Computed Substitution Effects in a Three-Helix Minibinder Against an Anti-Sigma Factor Antagonist

The target was an anti-sigma factor antagonist from Pseudonocardiaceae; the sequence shown may be one domain of it.

Target sequence: MRPGRVGTRGGVKPVEVVWADGYTVHVAVAGELNLATGDVVLRKLSSLVDRGYVHLVIDASKVSFCDSSGLGALLRARARASAVAGDLTIRSASPQLRRVLEIAGIQKLLLS

Starting binder, the first reference: SREEALELKREAQRLLREGVEDPEEAEEKMEEIERKVEEIVAENPGDPELRQIRAQIRFIRNILKVYIEELRQ

Backbone model:
């Protein structure tokens, strides 16, 4: 059984570990992905890489908004995983996130 | 032309996809892309599709800028 929510009931954390197995971690990203929340997401993903999770699998199905700062943060997190021969992939993307990935021309780079 | 502007957008997208080995070179290429699209838009001021392509190029530039700032720190 995975742990329940911590700290808030009904609230949405910008990033949350869902489960992990071996060198892979599954992380949910939700809400707005902008300058402030992008920094939070990047720091959390970086710490997971530092702990040995080199394959980051992102569920971004509940991302309601993403600007250039948010997308930059995801690319920086991917770069950190790649530096240790890992990767970052987005398993699910909201329509809003998918649109900005397509504008940036990186949908095939990130989407699984 | 619209085709020229779309080619500039594709080049900007390549900068993001290929990653940044040399931040100064990437910034120079992005600046050149922006200058060229500004010229195309200035030559066709009533074309909303050209302005949309320019806005998309600016969005890509902003992503690249965020990405490059990490490399310099």

All structures and rankings reported here came from computation, and no binding was measured.

1. The first candidate carried the substitution Q13R in helix 1 of the binder. In the reference, Q13 hydrogen-bonded through its side chain to the backbone of the target's I103 and lay against the target's A104 and G105. The candidate underperformed the reference in silico, so Q13 was kept. R13 still reached the I103 backbone, added a hydrogen bond to the backbone of E102, and stayed against A104 and G105. Elsewhere, the binder's L16 lost its contact with A104 and R17 lost its hydrogen bond to the G105 backbone. The larger, charged side chain may have disturbed these neighbors, at a cost greater than the one added bond.

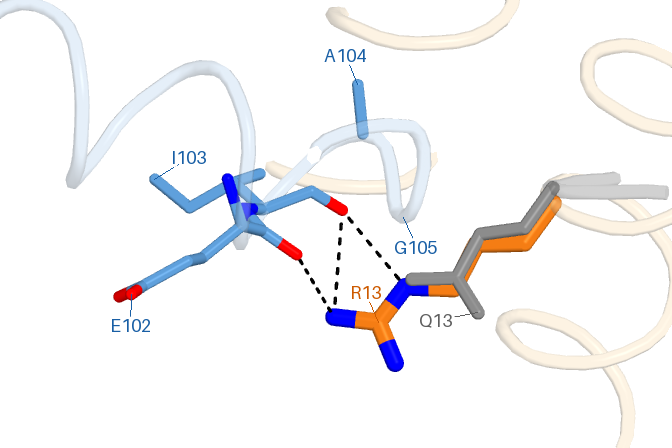
Close-up of Q13R with the target's E102, I103, A104 and G105; the old side chain is gray, the new one orange and the target's residues blue. In every panel, a dashed line is a polar contact in that particular model; only those that persist from model to model count as bonds in the text.

2. The second candidate carried Y67I, near the end of helix 3. The binder's Y67 had rested against the target's L75, R76 and A79. In silico, the candidate outperformed the reference, and I67 was carried forward. The isoleucine touched only L75, so the gain did not come from a larger number of contacts. One plausible reading is that a compact, purely hydrophobic side chain suits the greasy surface of L75 better than a bulky ring bearing a polar hydroxyl.

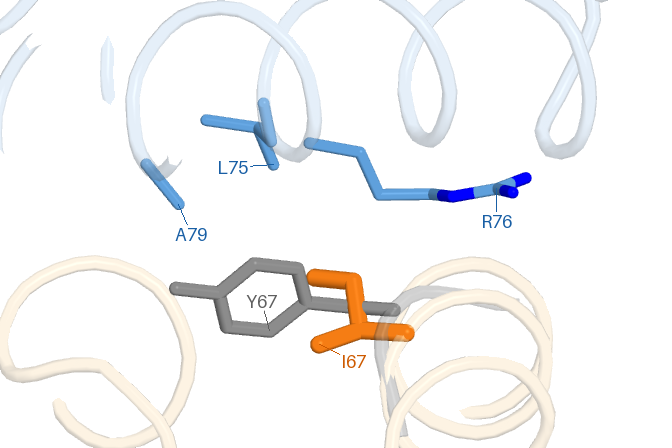
Close-up of Y67I with the target's L75, R76 and A79.

3. The next substitution was E70D, also in helix 3. E70 had lain against the target's R76 and formed salt bridges with both R76 and R80. The candidate outperformed the reference in silico, and D70 joined I67 in the new reference. Aspartate kept every one of those contacts, salt bridges included. It carries the same negative charge on a shorter side chain, so the charge pairing explains why the change was tolerated, but the contacts do not show why it was an improvement.

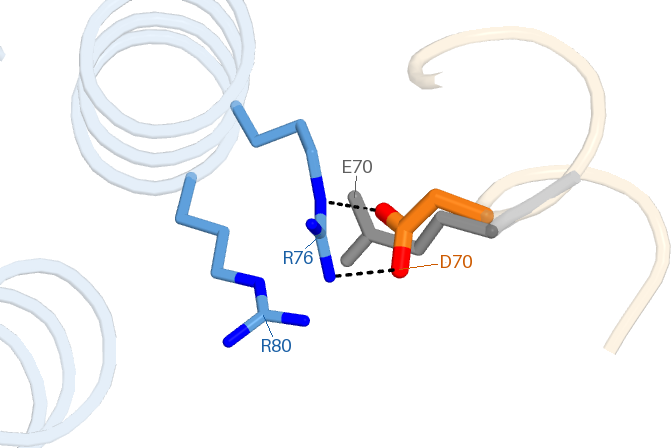
Close-up of E70D with the target's R76 and R80.

4. Three substitutions were made together: L16M in helix 1, and N62D and I63V in helix 3. The binder's L16 had packed against the target's A104, N62 had made only marginal contact with S68, and I63 had sat against S68 and L71. Taken as a set, they outperformed the reference in silico, and all three were carried forward. M16 now met I106 instead of A104, D62 remained marginal to S68, and V63 kept both of its contacts. The binder's F59 also gained the target's L71, while R17 no longer packed against G105. Flexible methionine may suit the hydrophobic I106, but no single change can be credited with the gain.

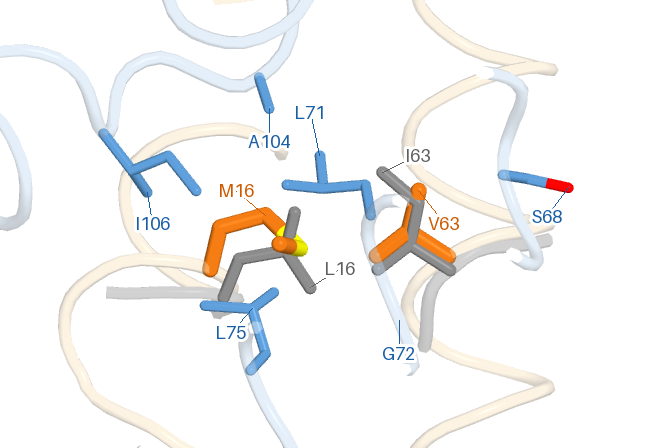
Close-up of I63V and L16M with the target's S68, L71, G72, L75, A104 and I106.

5. The substitution M16F returned to helix 1, where M16 rested against the target's I106. The candidate underperformed the reference in silico, and M16 stayed. F16 actually touched more of the target, reaching L75, A104 and I106. Around it, however, Q13 lost its hydrogen bond to the E102 backbone, R17 lost the one to the G105 backbone, and the binder's I60 came away from A104. The rigid, bulkier ring probably gained its own contacts at the expense of its neighbors'.

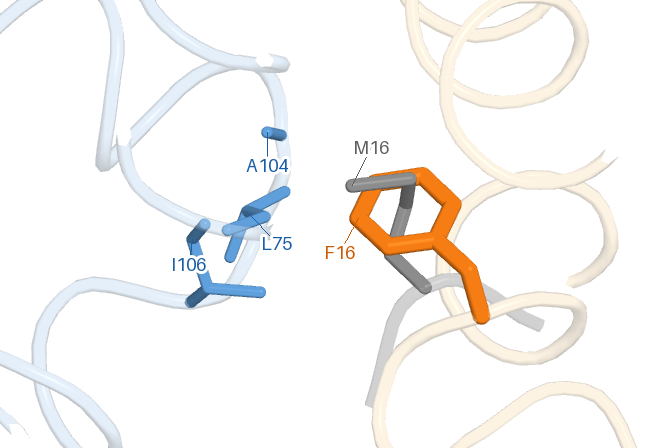
Close-up of M16F with the target's L75, A104 and I106.

6. Here D70Y replaced the acidic residue in helix 3 that packed against the target's R76 and formed salt bridges with R76 and R80. The candidate performed on a par with the reference in silico, and D70 was retained. Y70 gave up the salt bridges but lay against the target's L42, A73 and R76. The binder's M16 moved from I106 to A104, its V66 gained S69, and its own L71 gained R76. Aromatic packing may have roughly offset the lost charge pairing.

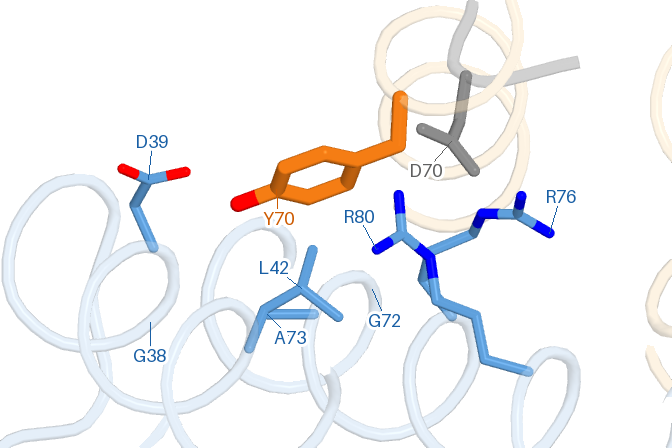
Close-up of D70Y with the target's G38, D39, L42, G72, A73, R76 and R80.

7. This candidate combined M16L, D62G and D70E, the first and last of which restored starting residues. In the reference, M16 met the target's I106, D62 was marginal to S68, and D70 paired with R76 and R80 while resting against R76. The combination underperformed the reference in silico and was not adopted. L16 returned to A104, G62 was still marginal to S68, and E70 kept both salt bridges. Q13 lost its hydrogen bond to the E102 backbone. The E70D comparison had already favored aspartate over glutamate, which fits this result, but the shares of the other two changes cannot be separated.

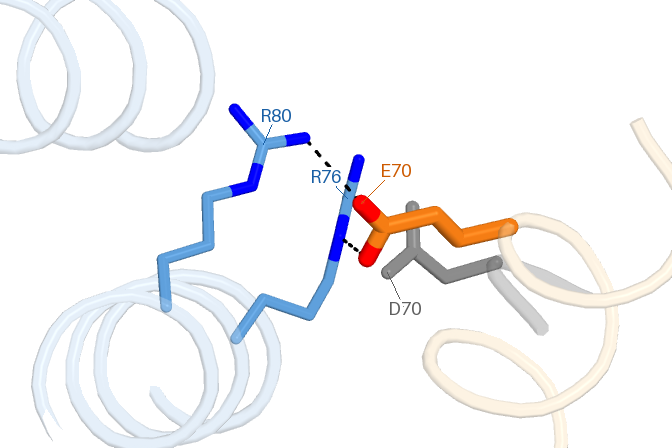
Close-up of D70E with the target's R76 and R80.

8. Three substitutions were combined: R17Y in helix 1, and I60M and D70P in helix 3. R17 had hydrogen-bonded to the target's G105 backbone, I60 had packed against A104, and D70 had held R76 and R80 by salt bridges. The candidate underperformed the reference in silico by a large margin. Y17 made many contacts, touching the target's L75, R78, I106, L109 and L110 and hydrogen-bonding with R78 and the L109 backbone. M60 kept A104, but P70 retained only R76, and Q13 lost its hydrogen bonds to the backbones of E102 and I103. Proline cannot carry the negative charge that met the arginines, which may be part of the cause; the three effects remain entangled.

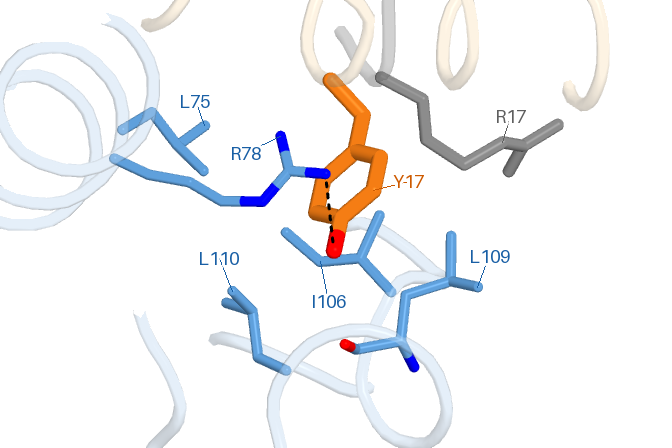
Close-up of R17Y with the target's L75, R78, I106, L109 and L110, the old binder laid onto the new pose.

9. Q56L, I67L and D70T, all in helix 3, were introduced at once. Q56 had rested against the target's I103, I67 against L75, and D70 against R76, with salt bridges to R76 and R80. In silico, this set fell far short of the reference. L56 kept I103, L67 left L75 for a marginal contact with L109, and T70 touched R76 and A79 without a salt bridge. F59 gained I103 and A104 and V63 gained A104, whereas Q13 lost its packing against A104 and G105, and R17 its hydrogen bond to the G105 backbone. Loss of the negative charge at position 70 may have contributed, though no one substitution can be blamed.

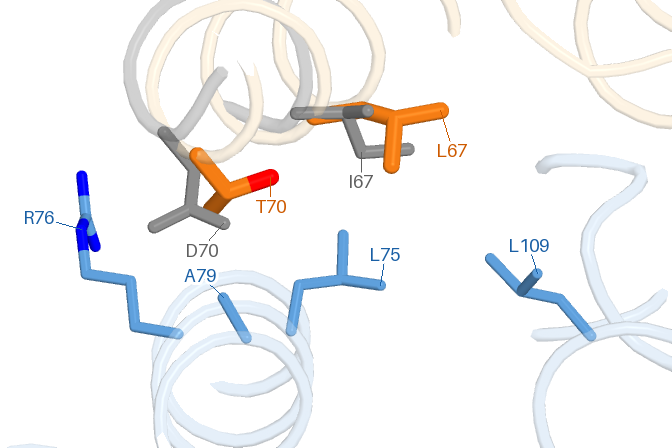
Close-up of D70T and I67L with the target's L75, R76, A79 and L109, the old binder laid onto the new pose.

10. F59G was tested alone in helix 3. The binder's F59 sat against the target's D67, S68, L71 and V100. The candidate underperformed the reference in silico by a wide margin, and F59 was kept. The model did not place G59 confidently, so its contacts cannot be described. Glycine has no side chain with which to replace the phenylalanine ring, which probably accounts for much of the drop.

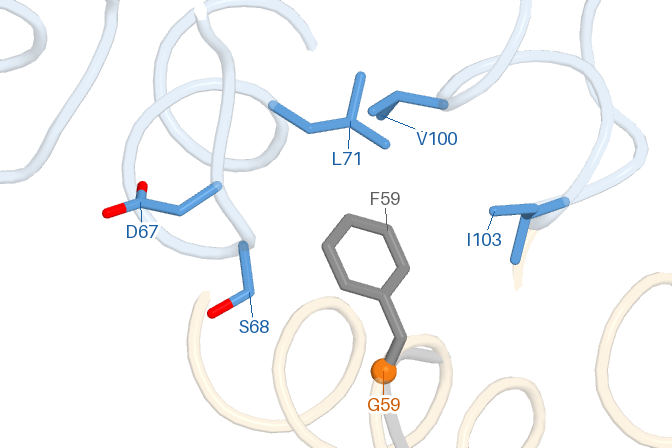
Close-up of F59G with the target's D67, S68, L71, V100 and I103, the variant laid onto the earlier design's pose.

11. F59Q placed a polar side chain at the same helix 3 position, where F59 met the target's D67, S68, L71 and V100. It, too, underperformed the reference in silico by a wide margin. Q59 touched I103, and its backbone hydrogen-bonded to S68, but none of the four original packing contacts remained. A polar amide is likely a poor substitute for an aromatic ring beside L71 and V100.

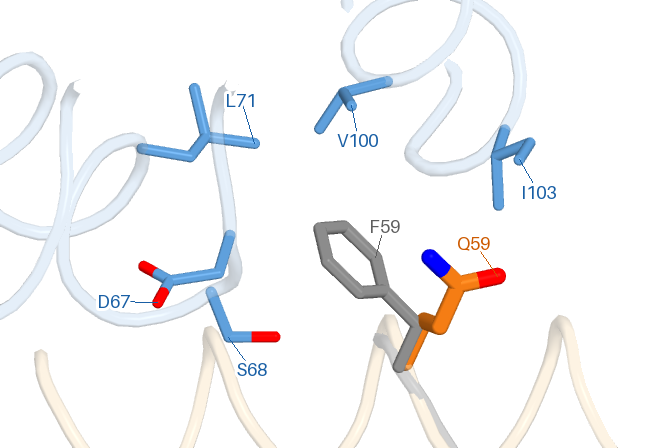
Close-up of F59Q with the target's D67, S68, L71, V100 and I103.

12. I60F enlarged a hydrophobic residue of helix 3 that packed against the target's A104. The outcome was a large loss relative to the reference in silico, and I60 remained. F60 kept A104 and added I103. Nearby, M16 exchanged I106 for A104, R17 gained I106 and V66 gained R76, while Q13 lost its hydrogen bond to the E102 backbone and its packing against G105. The extra bulk of the ring probably unsettled the surrounding contacts.

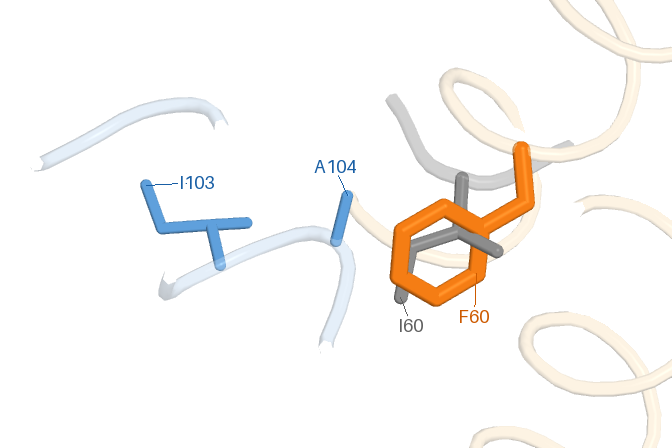
Close-up of I60F with the target's I103 and A104.

13. V63Y replaced a small side chain in helix 3 that lay against the target's S68 and L71. In silico, the candidate underperformed the reference severely, leaving V63 in place. No reliable position was predicted for Y63, so the contacts offer no direct explanation. Size is the likeliest objection, since tyrosine is much larger than valine.

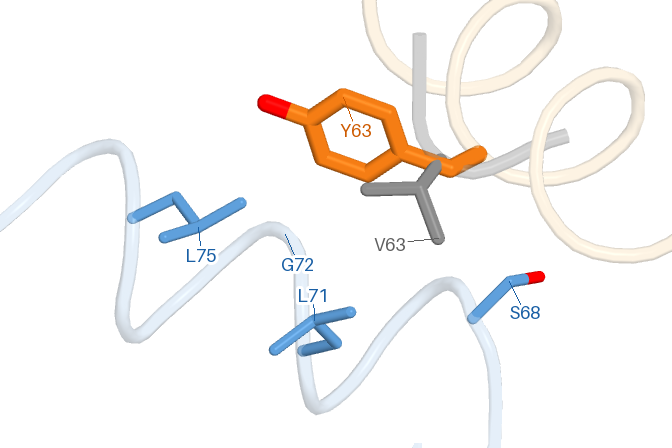
Close-up of V63Y with the target's S68, L71, G72 and L75.

14. D70L exchanged the acidic residue that packed against the target's R76 and bridged to R76 and R80 for a hydrophobic one. The candidate underperformed the reference in silico, though less drastically than the one before it. L70 lay against L75, R76 and A79. M16 and F59 each gained A104 and V66 gained L75, but Q13 lost its packing against A104 and G105, and R17 lost its hydrogen bond to the G105 backbone. Leucine has no charge to offer the two arginines, and its added packing apparently did not compensate.

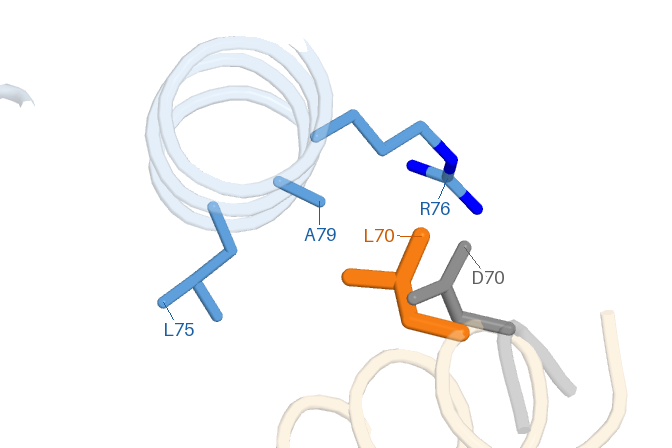
Close-up of D70L with the target's L75, R76 and A79, the old binder laid onto the new pose.

15. F59N returned to the helix 3 phenylalanine that contacted the target's D67, S68, L71 and V100. The candidate finished far behind the reference in silico. N59 had no confidently predicted placement. Asparagine is small and polar, so it probably could not supply the hydrophobic surface that F59 gave.

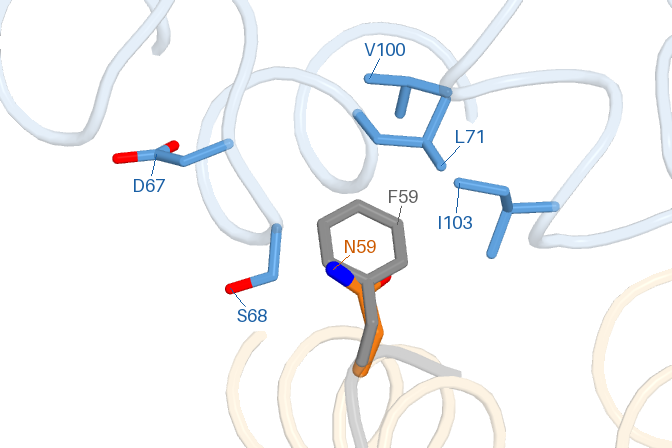
Close-up of F59N with the target's D67, S68, L71, V100 and I103.

16. M16Y tested a polar aromatic residue in helix 1, where M16 packed against the target's I106. It underperformed the reference in silico by a large margin. Y16 touched L75 and hydrogen-bonded to the backbone of A104, but it lost I106. Q13 also lost its hydrogen bond to the E102 backbone, I60 its contact with A104, and V63 its contact with L71. One new hydrogen bond seems not to have repaid the hydrophobic packing given up.

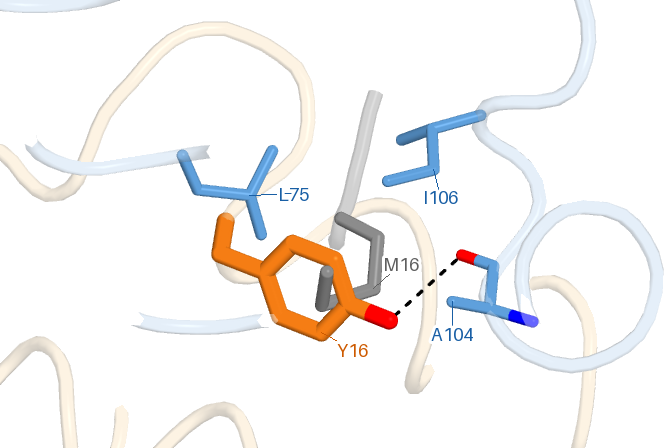
Close-up of M16Y with the target's L75, A104 and I106.

17. Q13I in helix 1 was combined with Q56E and F59M in helix 3. Q13 had hydrogen-bonded to the target's E102 and I103 backbones and packed against A104 and G105; Q56 had touched I103; F59 had covered D67, S68, L71 and V100. The combination underperformed the reference in silico by a large margin. None of the three new residues was placed confidently. Isoleucine's side chain cannot form the hydrogen bonds that Q13 made, a likely handicap, but the individual contributions are unresolved.

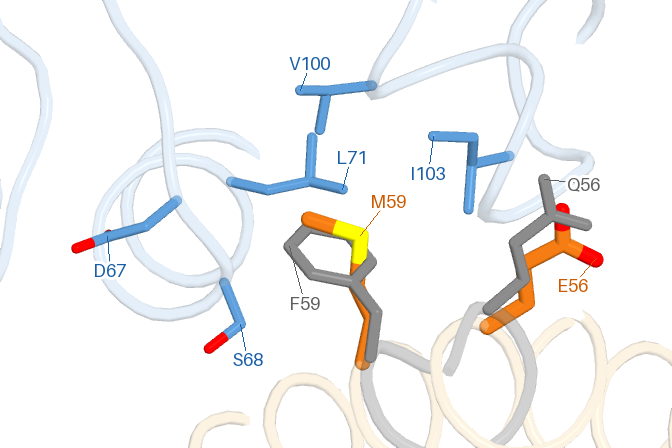
Close-up of F59M and Q56E with the target's D67, S68, L71, V100 and I103.

18. The last candidate joined R17E in helix 1 with Q56M and D62P in helix 3. R17 had hydrogen-bonded to the target's G105 backbone, Q56 had rested against I103, and D62 had been marginal to S68. It, too, greatly underperformed the reference in silico. The backbone of E17 hydrogen-bonded to K108, M56 kept I103, and P62 packed against S68. F59 gained I103, while Q13 lost its hydrogen bond to the E102 backbone and M16 lost I106. Reversing the charge at position 17 may have hurt, but the other two changes prevent a firm assignment.

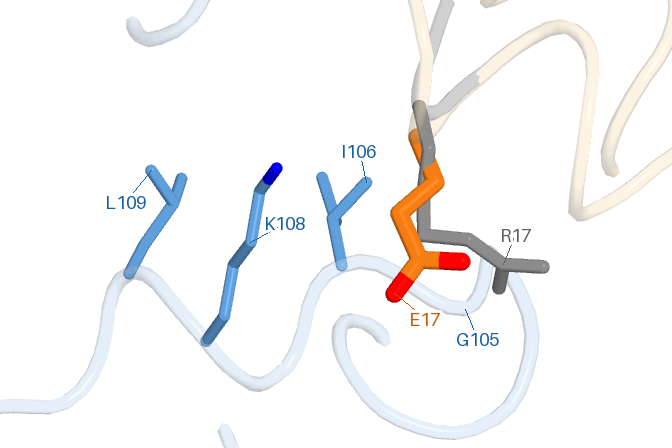
Close-up of R17E with the target's G105, I106, K108 and L109.

The best design overall was therefore the reference established by the fourth candidate. It carried L16M, N62D, I63V, Y67I and E70D, and it outperformed the starting binder in silico by a large margin, with a confidently predicted interface.

Final binder: SREEALELKREAQRLMREGVEDPEEAEEKMEEIERKVEEIVAENPGDPELRQIRAQIRFIRDVLKVIIEDLRQ

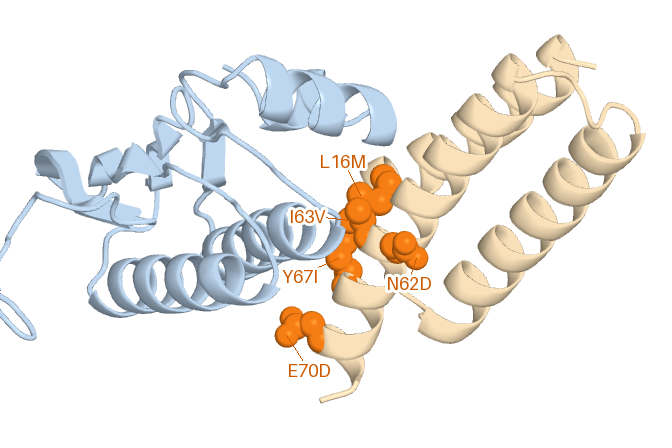
The whole final complex, with the target pale blue, the binder pale orange and the side chains that differ from the start shown as orange spheres.

What this target wants from a binder

The predictions favor a hydrophobic strip on helix 3, flanked by polar contacts from helix 1 and an acidic residue near the end of helix 3. Position 59 was the clearest requirement: phenylalanine covered the target's D67, S68, L71 and V100, and glycine, glutamine and asparagine each caused a large predicted loss. Positions 60 and 63 favored modest aliphatic side chains, isoleucine against A104 and valine against S68 and L71; a single aromatic replacement at either was strongly disfavored. At position 67, isoleucine against L75 was preferred to tyrosine, while leucine was tried only alongside other changes.

At position 16, methionine was favored over phenylalanine and tyrosine, but its advantage over leucine was never isolated. Position 13 favored glutamine, which hydrogen-bonded to the target's backbone at E102 and I103; arginine kept those bonds and still ranked lower, so the bonds alone are not sufficient. Arginine at position 17 reached the G105 backbone, although its replacements were tested only in combinations. The same doubt applies to glutamine at position 56 and aspartate at position 62.

Near the target's R76 and R80, position 70 favored aspartate over glutamate and leucine. Tyrosine matched it, so a salt bridge appears useful there but not indispensable. The predictions advise against polar or missing side chains at position 59, added bulk at positions 60 and 63, and judging a substitution by its own new contacts alone: several candidates gained contacts at the changed residue yet lost them at its neighbors and ranked lower.